Engineer: The target is a peptidase C39-like domain-containing protein from Bacteroidota: MKPIITIDHRVQLFAQPTDMTCWSAATTMLFGNRMSVGAGGARLSRRGGLNGSYQNIGAFARAHGLTIHAPQSWHVHRLIELLRNGPVVMMGHRPTGHAVVIGAVESDGTPERTYLKIFDPWPVNSGLIRRRMPYDVMMRKYPMTTRYMLQRPGAVRSHSFSENLFSGTFSN

The starting design is an 80-residue minibinder: MDEDAERIAELLYDYLYYDDDDAAEEIQRLLRDNYRGYRRVKSGGIEATRERIPGENRARVRFRQPGDPDFDLEFLVPVD

Where do they meet?

Analyst: All structures and outcomes here come from a predictive model, so real binding may differ. The binder's third strand pairs with the target's backbone at I129 and R131. Its first two helices face the target's L128, R130 and the loop from W122 to S126. The binder's D19, D21 and D70 form salt bridges with the target's R140, K141 and R132, respectively.

Engineer: Taking the start as the working design, what does E25A do? E25, in the binder's second helix, rests against the target's W122.

Analyst: The calculation has no real preference. Alanine keeps that contact and also touches the target's P123, so the glutamate's charge seems dispensable. The swap is not kept.

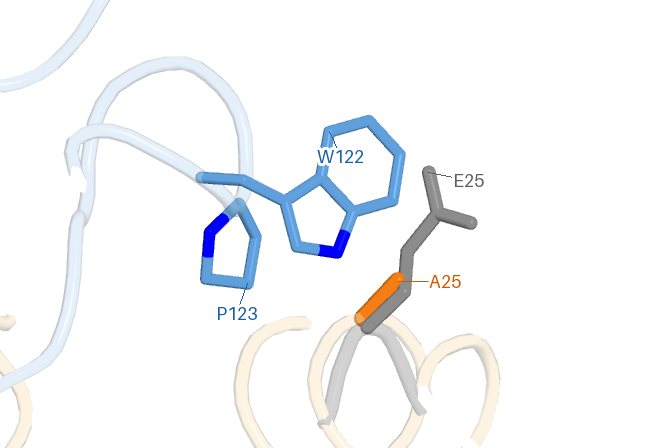
E25A beside the target's W122 and P123, with the old side chain gray, the new one orange and target residues blue. Throughout, dashed lines are the polar contacts of just the one model drawn; only those that persist from model to model count as bonds in the text.

Engineer: What about R62P, D72N and E74K together? In the binder's second strand, R62 lies against the target's like-charged R131. In the third, D72 makes a backbone hydrogen bond to R131, while E74 makes one to I129 and a salt bridge to R131.

Analyst: That variant is far less likely to bind, by the model, which cannot place it reliably. Proline may disrupt the binder's sheet, and lysine may repel R131, but the effects can't be separated.

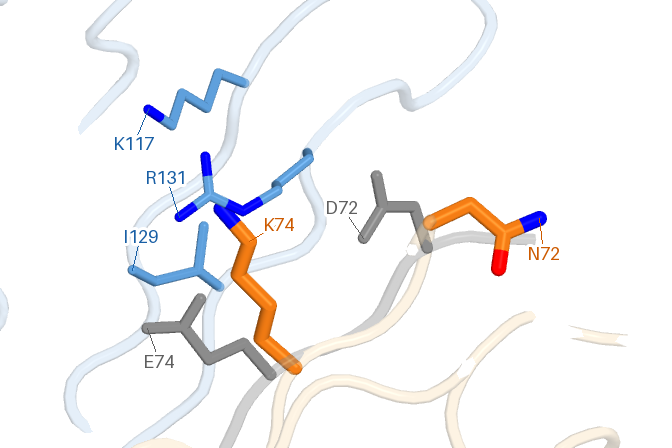
E74K and D72N, laid onto the working design's pose, near the target's K117, I129 and R131.

Engineer: And E25Q, P69L and L73F? The old residues touch the target's W122, R132 and R130, from the second helix, a loop and the third strand respectively.

Analyst: The combination is strongly disfavored by the calculation. All those contacts survive, and F73 also reaches the target's L128, but the binder's L16 loses touch with R130. The larger ring may crowd that area, though this variant doesn't isolate it.

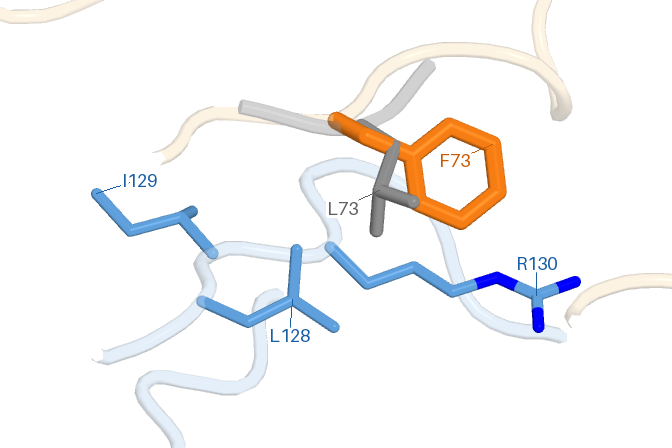
L73F beside the target's L128, I129 and R130.

Engineer: Suppose the only swap is E74T, at the residue that lies along the target's I129 and pairs its charge with R131.

Analyst: Predicted binding is about the same, and the working design stands. Threonine loses the salt bridge but keeps the backbone hydrogen bond and side-chain contact with I129. It suits strands well, and the pairing probably matters more here than the charge.

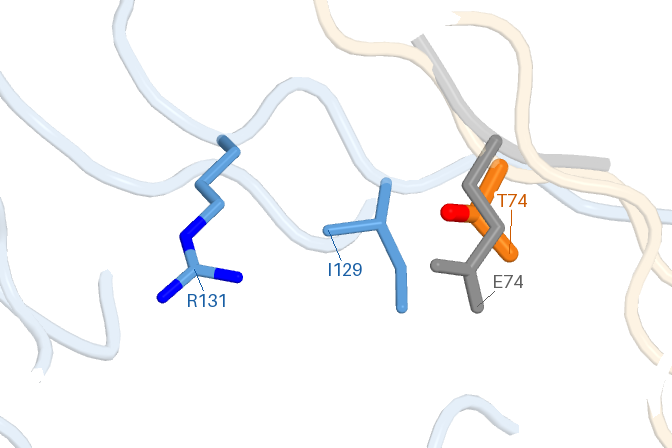
E74T beside the target's I129 and R131.

Engineer: How do Y15W, L16D and L73Y fare? In the binder's first helix, Y15 touches the target's L128 and L16 touches R130, as does L73 from the strand.

Analyst: This variant is predicted to bind more weakly, and the binder shifts position. W15 leaves L128 for the target's W122, R130 and K141, D16 forms salt bridges with R130 and K141, and Y73 touches L128 and R130. Meanwhile the binder's D21 loses its bridge to K141. The new charge pairs apparently don't make up for the disturbed fit.

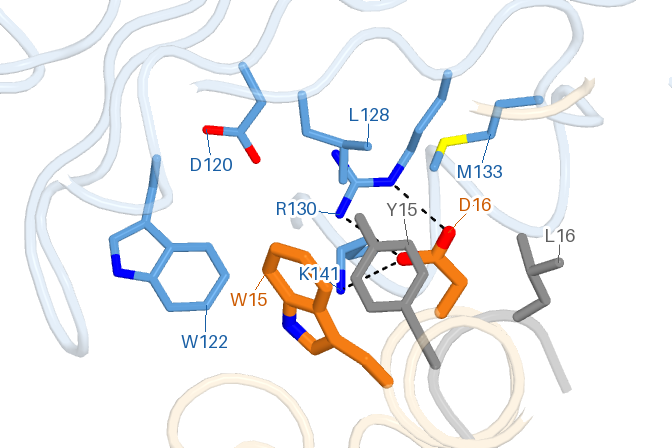
Y15W and L16D among the target's D120, W122, L128, R130, M133 and K141.

Engineer: Take L16Y, R62G and E74F. The old residues meet the target's R130, R131, and both I129 and R131, respectively.

Analyst: The calculation heavily disfavors them and finds no dependable binding arrangement. Glycine could loosen the sheet, or the two rings could fit poorly, but no single swap can be blamed.

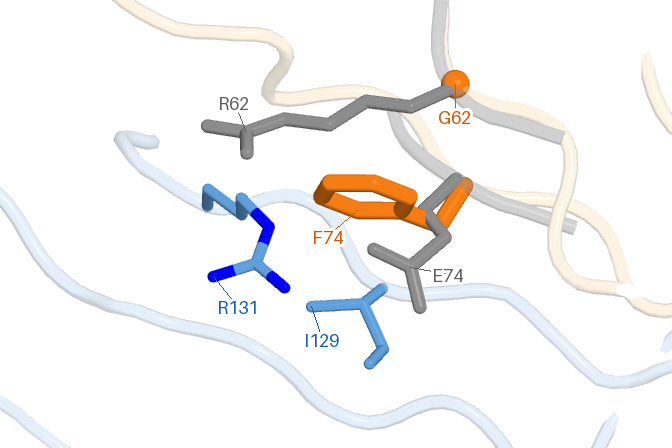
E74F and R62G, laid onto the working design's pose, near the target's I129 and R131.

Engineer: What happens with D21A, D72E and L76I? D21 bridges to the target's K141, and D72 pairs with R131. L76, in the third strand, touches the target's L13 and S126 and makes a backbone hydrogen bond to S126.

Analyst: By the model, binding becomes much less likely, and the binder's placement is uncertain. Alanine cannot make the salt bridge, and the other swaps alter side-chain shape at both ends of the paired strand. Any of these could contribute.

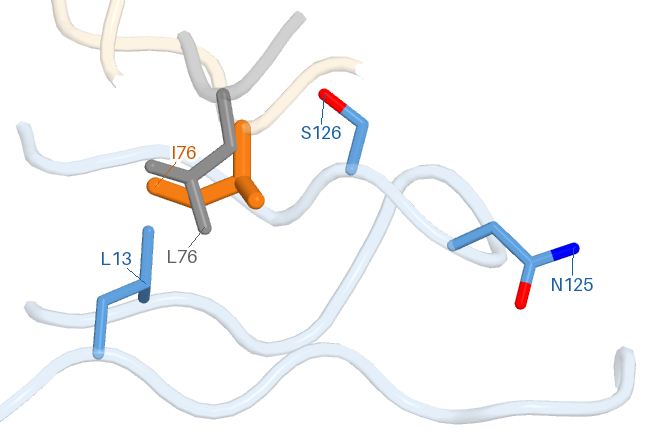
L76I near the target's L13, N125 and S126.

Engineer: And F75S alone? F75 sits in the third strand against the target's L128.

Analyst: Weaker binding is predicted. Serine hydrogen-bonds to the backbone of the target's G127 but no longer covers L128, and contacts around the target's R131 and R132 rearrange. A small polar group is probably a poor substitute for a ring against leucine.

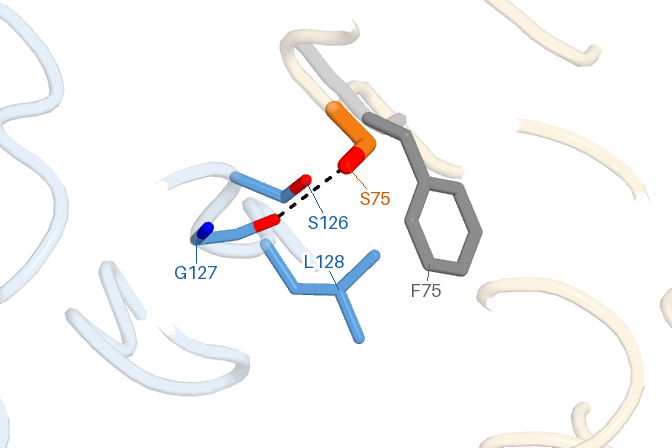
F75S beside the target's S126, G127 and L128.

Engineer: The binder's Y15 meets that same leucine from the first helix. What does Y15M do?

Analyst: It is predicted to bind far more weakly. Methionine still touches L128, and the binder's L73 now does too, so the contacts don't explain the drop. Perhaps the rigid ring fills the space or supports the fold better than a flexible chain.

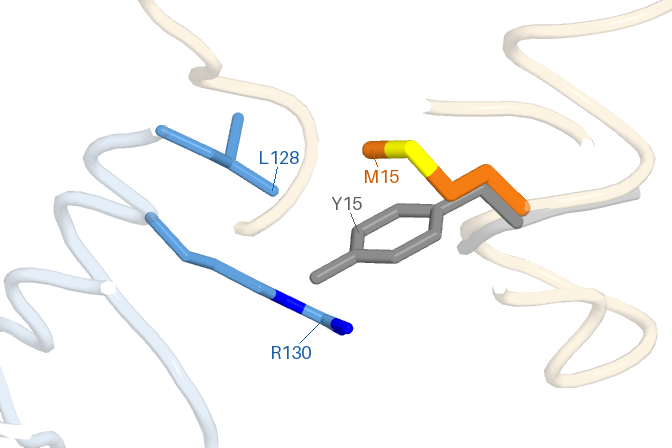
Y15M beside the target's L128 and R130.

Engineer: What about Q28V? Q28, in the second helix, lies against the target's S126.

Analyst: The calculation favors it. Valine keeps S126 and adds the target's P123, although the binder's D70 loses contact with the target's P134. A compact nonpolar side chain likely suits the proline ring better than glutamine does. Q28V joins the working design.

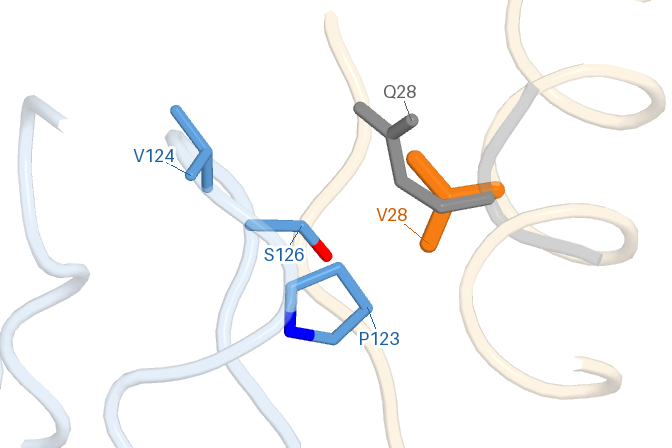
Q28V beside the target's P123, V124 and S126.

Engineer: With V28 in place, how does E25A fare? E25 still touches the target's W122.

Analyst: The prediction hardly moves. Alanine again touches W122 and P123, and the binder's D70 regains P134. The small side chain seems to fit without adding much, and the swap is left out.

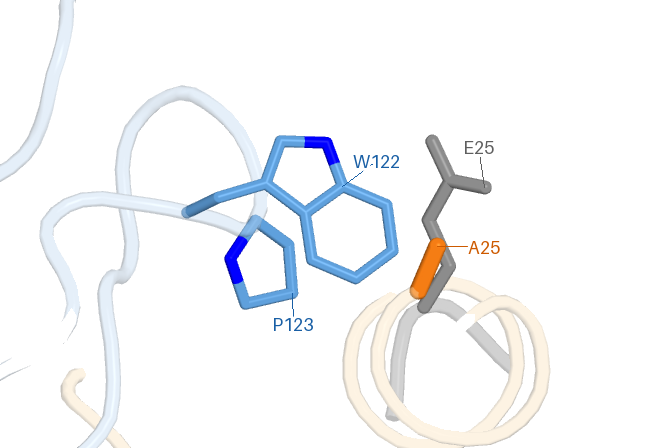
E25A beside the target's W122 and P123, in the design carrying V28.

Engineer: Consider E56R, D72A and E74F. The binder's loop residue E56 forms a salt bridge with the target's R34. D72 and E74 both bridge to R131 in this design, besides pairing with the target's strand.

Analyst: This variant is much less likely to bind, by the model, and has no trustworthy position on the target. It removes the acids facing both arginines and adds a positive charge, which plausibly suits this basic surface badly. The individual contributions are unknown.

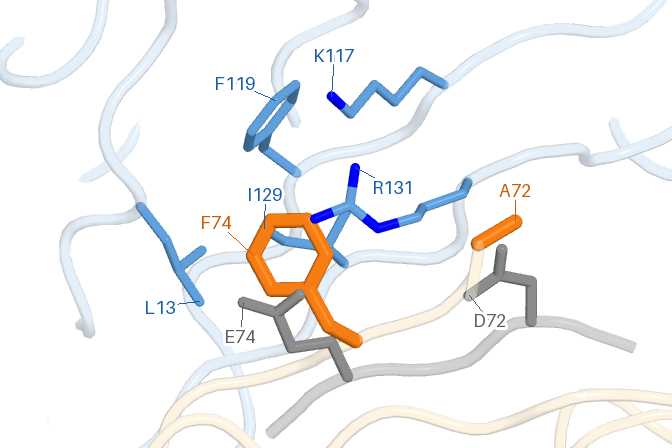
E74F and D72A, laid onto the working design's pose, near the target's L13, K117, F119, I129 and R131.

Engineer: What if E25A comes with G37A and R50E? E25 touches the target's W122, while G37 in the third helix and R50 in the first strand have no lasting target contact.

Analyst: Together they are predicted to bind more tightly, and all three enter the working design. A25 touches W122 and P123, the binder's L73 gains the target's L128, and A37 and E50 stay off the interface. E25A was neutral alone, so the other swaps or the combination probably matter. Alanine may steady the helix, and extra negative charge may suit the basic site.

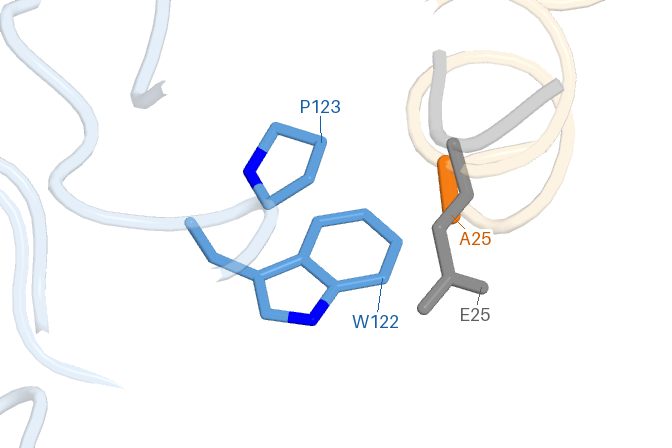
E25A, from the variant with G37A and R50E, beside the target's W122 and P123.

Engineer: And L73F by itself? L73 now touches the target's L128 and R130.

Analyst: The calculation strongly disfavors it. Phenylalanine keeps both contacts, but the binder's L16 loses its packing and its backbone hydrogen bond with R130. L16 also lost R130 in the earlier variant containing L73F, which suggests that the ring crowds the helix away.

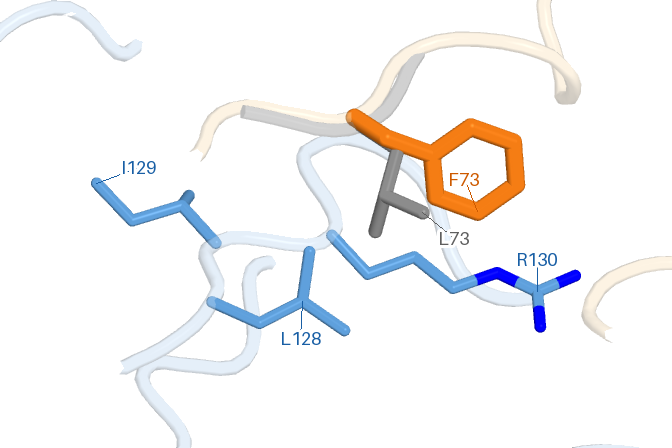
L73F as a single swap, beside the target's L128, I129 and R130.

Engineer: What does T49V do? T49 is in the binder's first strand, with no consistent target contact.

Analyst: The model finds binding about equally likely. Valine also stays off the target and has nearly threonine's shape, which may explain the indifference. T49 stays.

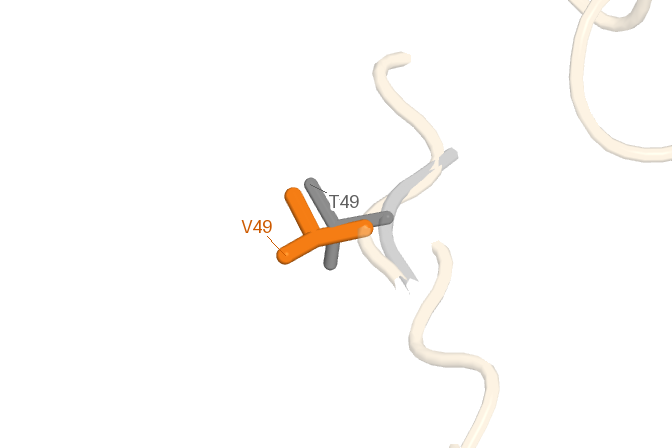
T49V, with no target residue close enough to draw.

Engineer: How about Y18E, in the loop after the first helix? Y18 has no persistent contact with the target either.

Analyst: Predicted binding is essentially unchanged, so Y18 stays. Glutamate finds no partner, and the binder's L73 slips off the target's L128. Added negative charge evidently doesn't help everywhere.

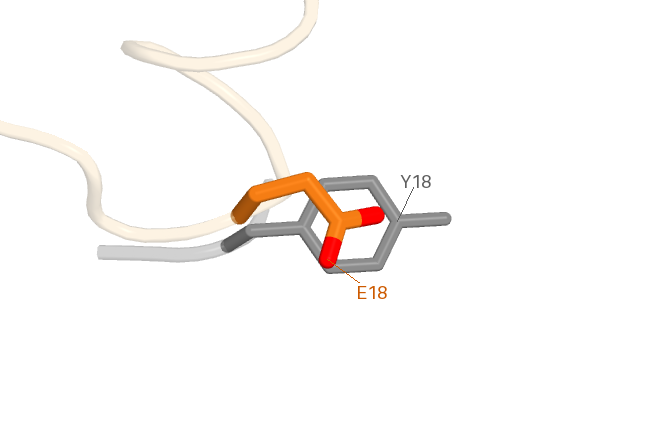
Y18E, with no target residue near enough to show.

Engineer: And R64T? R64, in the second strand, likewise makes no regular target contact.

Analyst: The calculation is indifferent, and the swap is not adopted. Threonine doesn't engage the target either, so this side chain probably has little say in the interface.

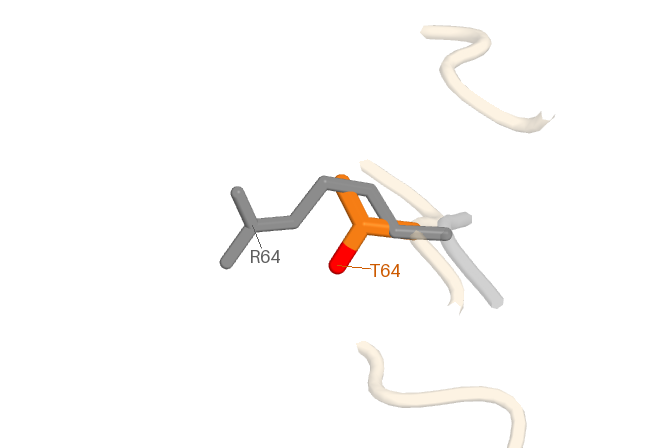
R64T, with no target residue within drawing range.

Engineer: Which design is best overall?

Analyst: The one carrying E25A, Q28V, G37A and R50E. It is predicted to bind far more tightly than the start, with a confidently modelled interface: MDEDAERIAELLYDYLYYDDDDAAAEIVRLLRDNYRAYRRVKSGGIEATEERIPGENRARVRFRQPGDPDFDLEFLVPVD

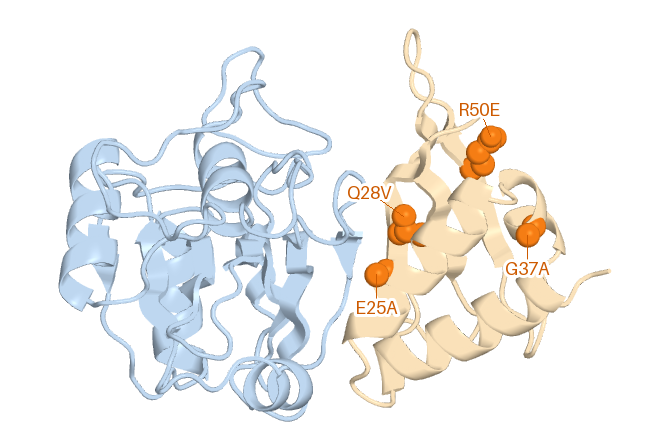
The final complex, with the target pale blue, the binder pale orange and the changed side chains as orange spheres.

Engineer: So what does this target want from a binder?

Analyst: The predictions favor a binder strand paired with the target's I129 and R131 through positions 74 and 72, with L76 resting against the target's L13 and S126. Around the target's L128 and R130, they favor the binder's aromatic Y15 and F75 alongside leucines at 16 and 73. Facing the target's P123 loop, compact nonpolar residues fit: valine at 28 helps, and alanine at 25 is tolerated. The binder's D19, D21, D70 and D72 meet the target's R140, K141, R132 and R131, though none is tested alone, and position 74 can trade its charge for threonine.

The predictions argue against replacing the ring at 15 with methionine or the one at 75 with serine, and against an aromatic at 73. Variants that change several residues in the paired strand and its neighbors at once also fare badly in the model, even when they add contacts.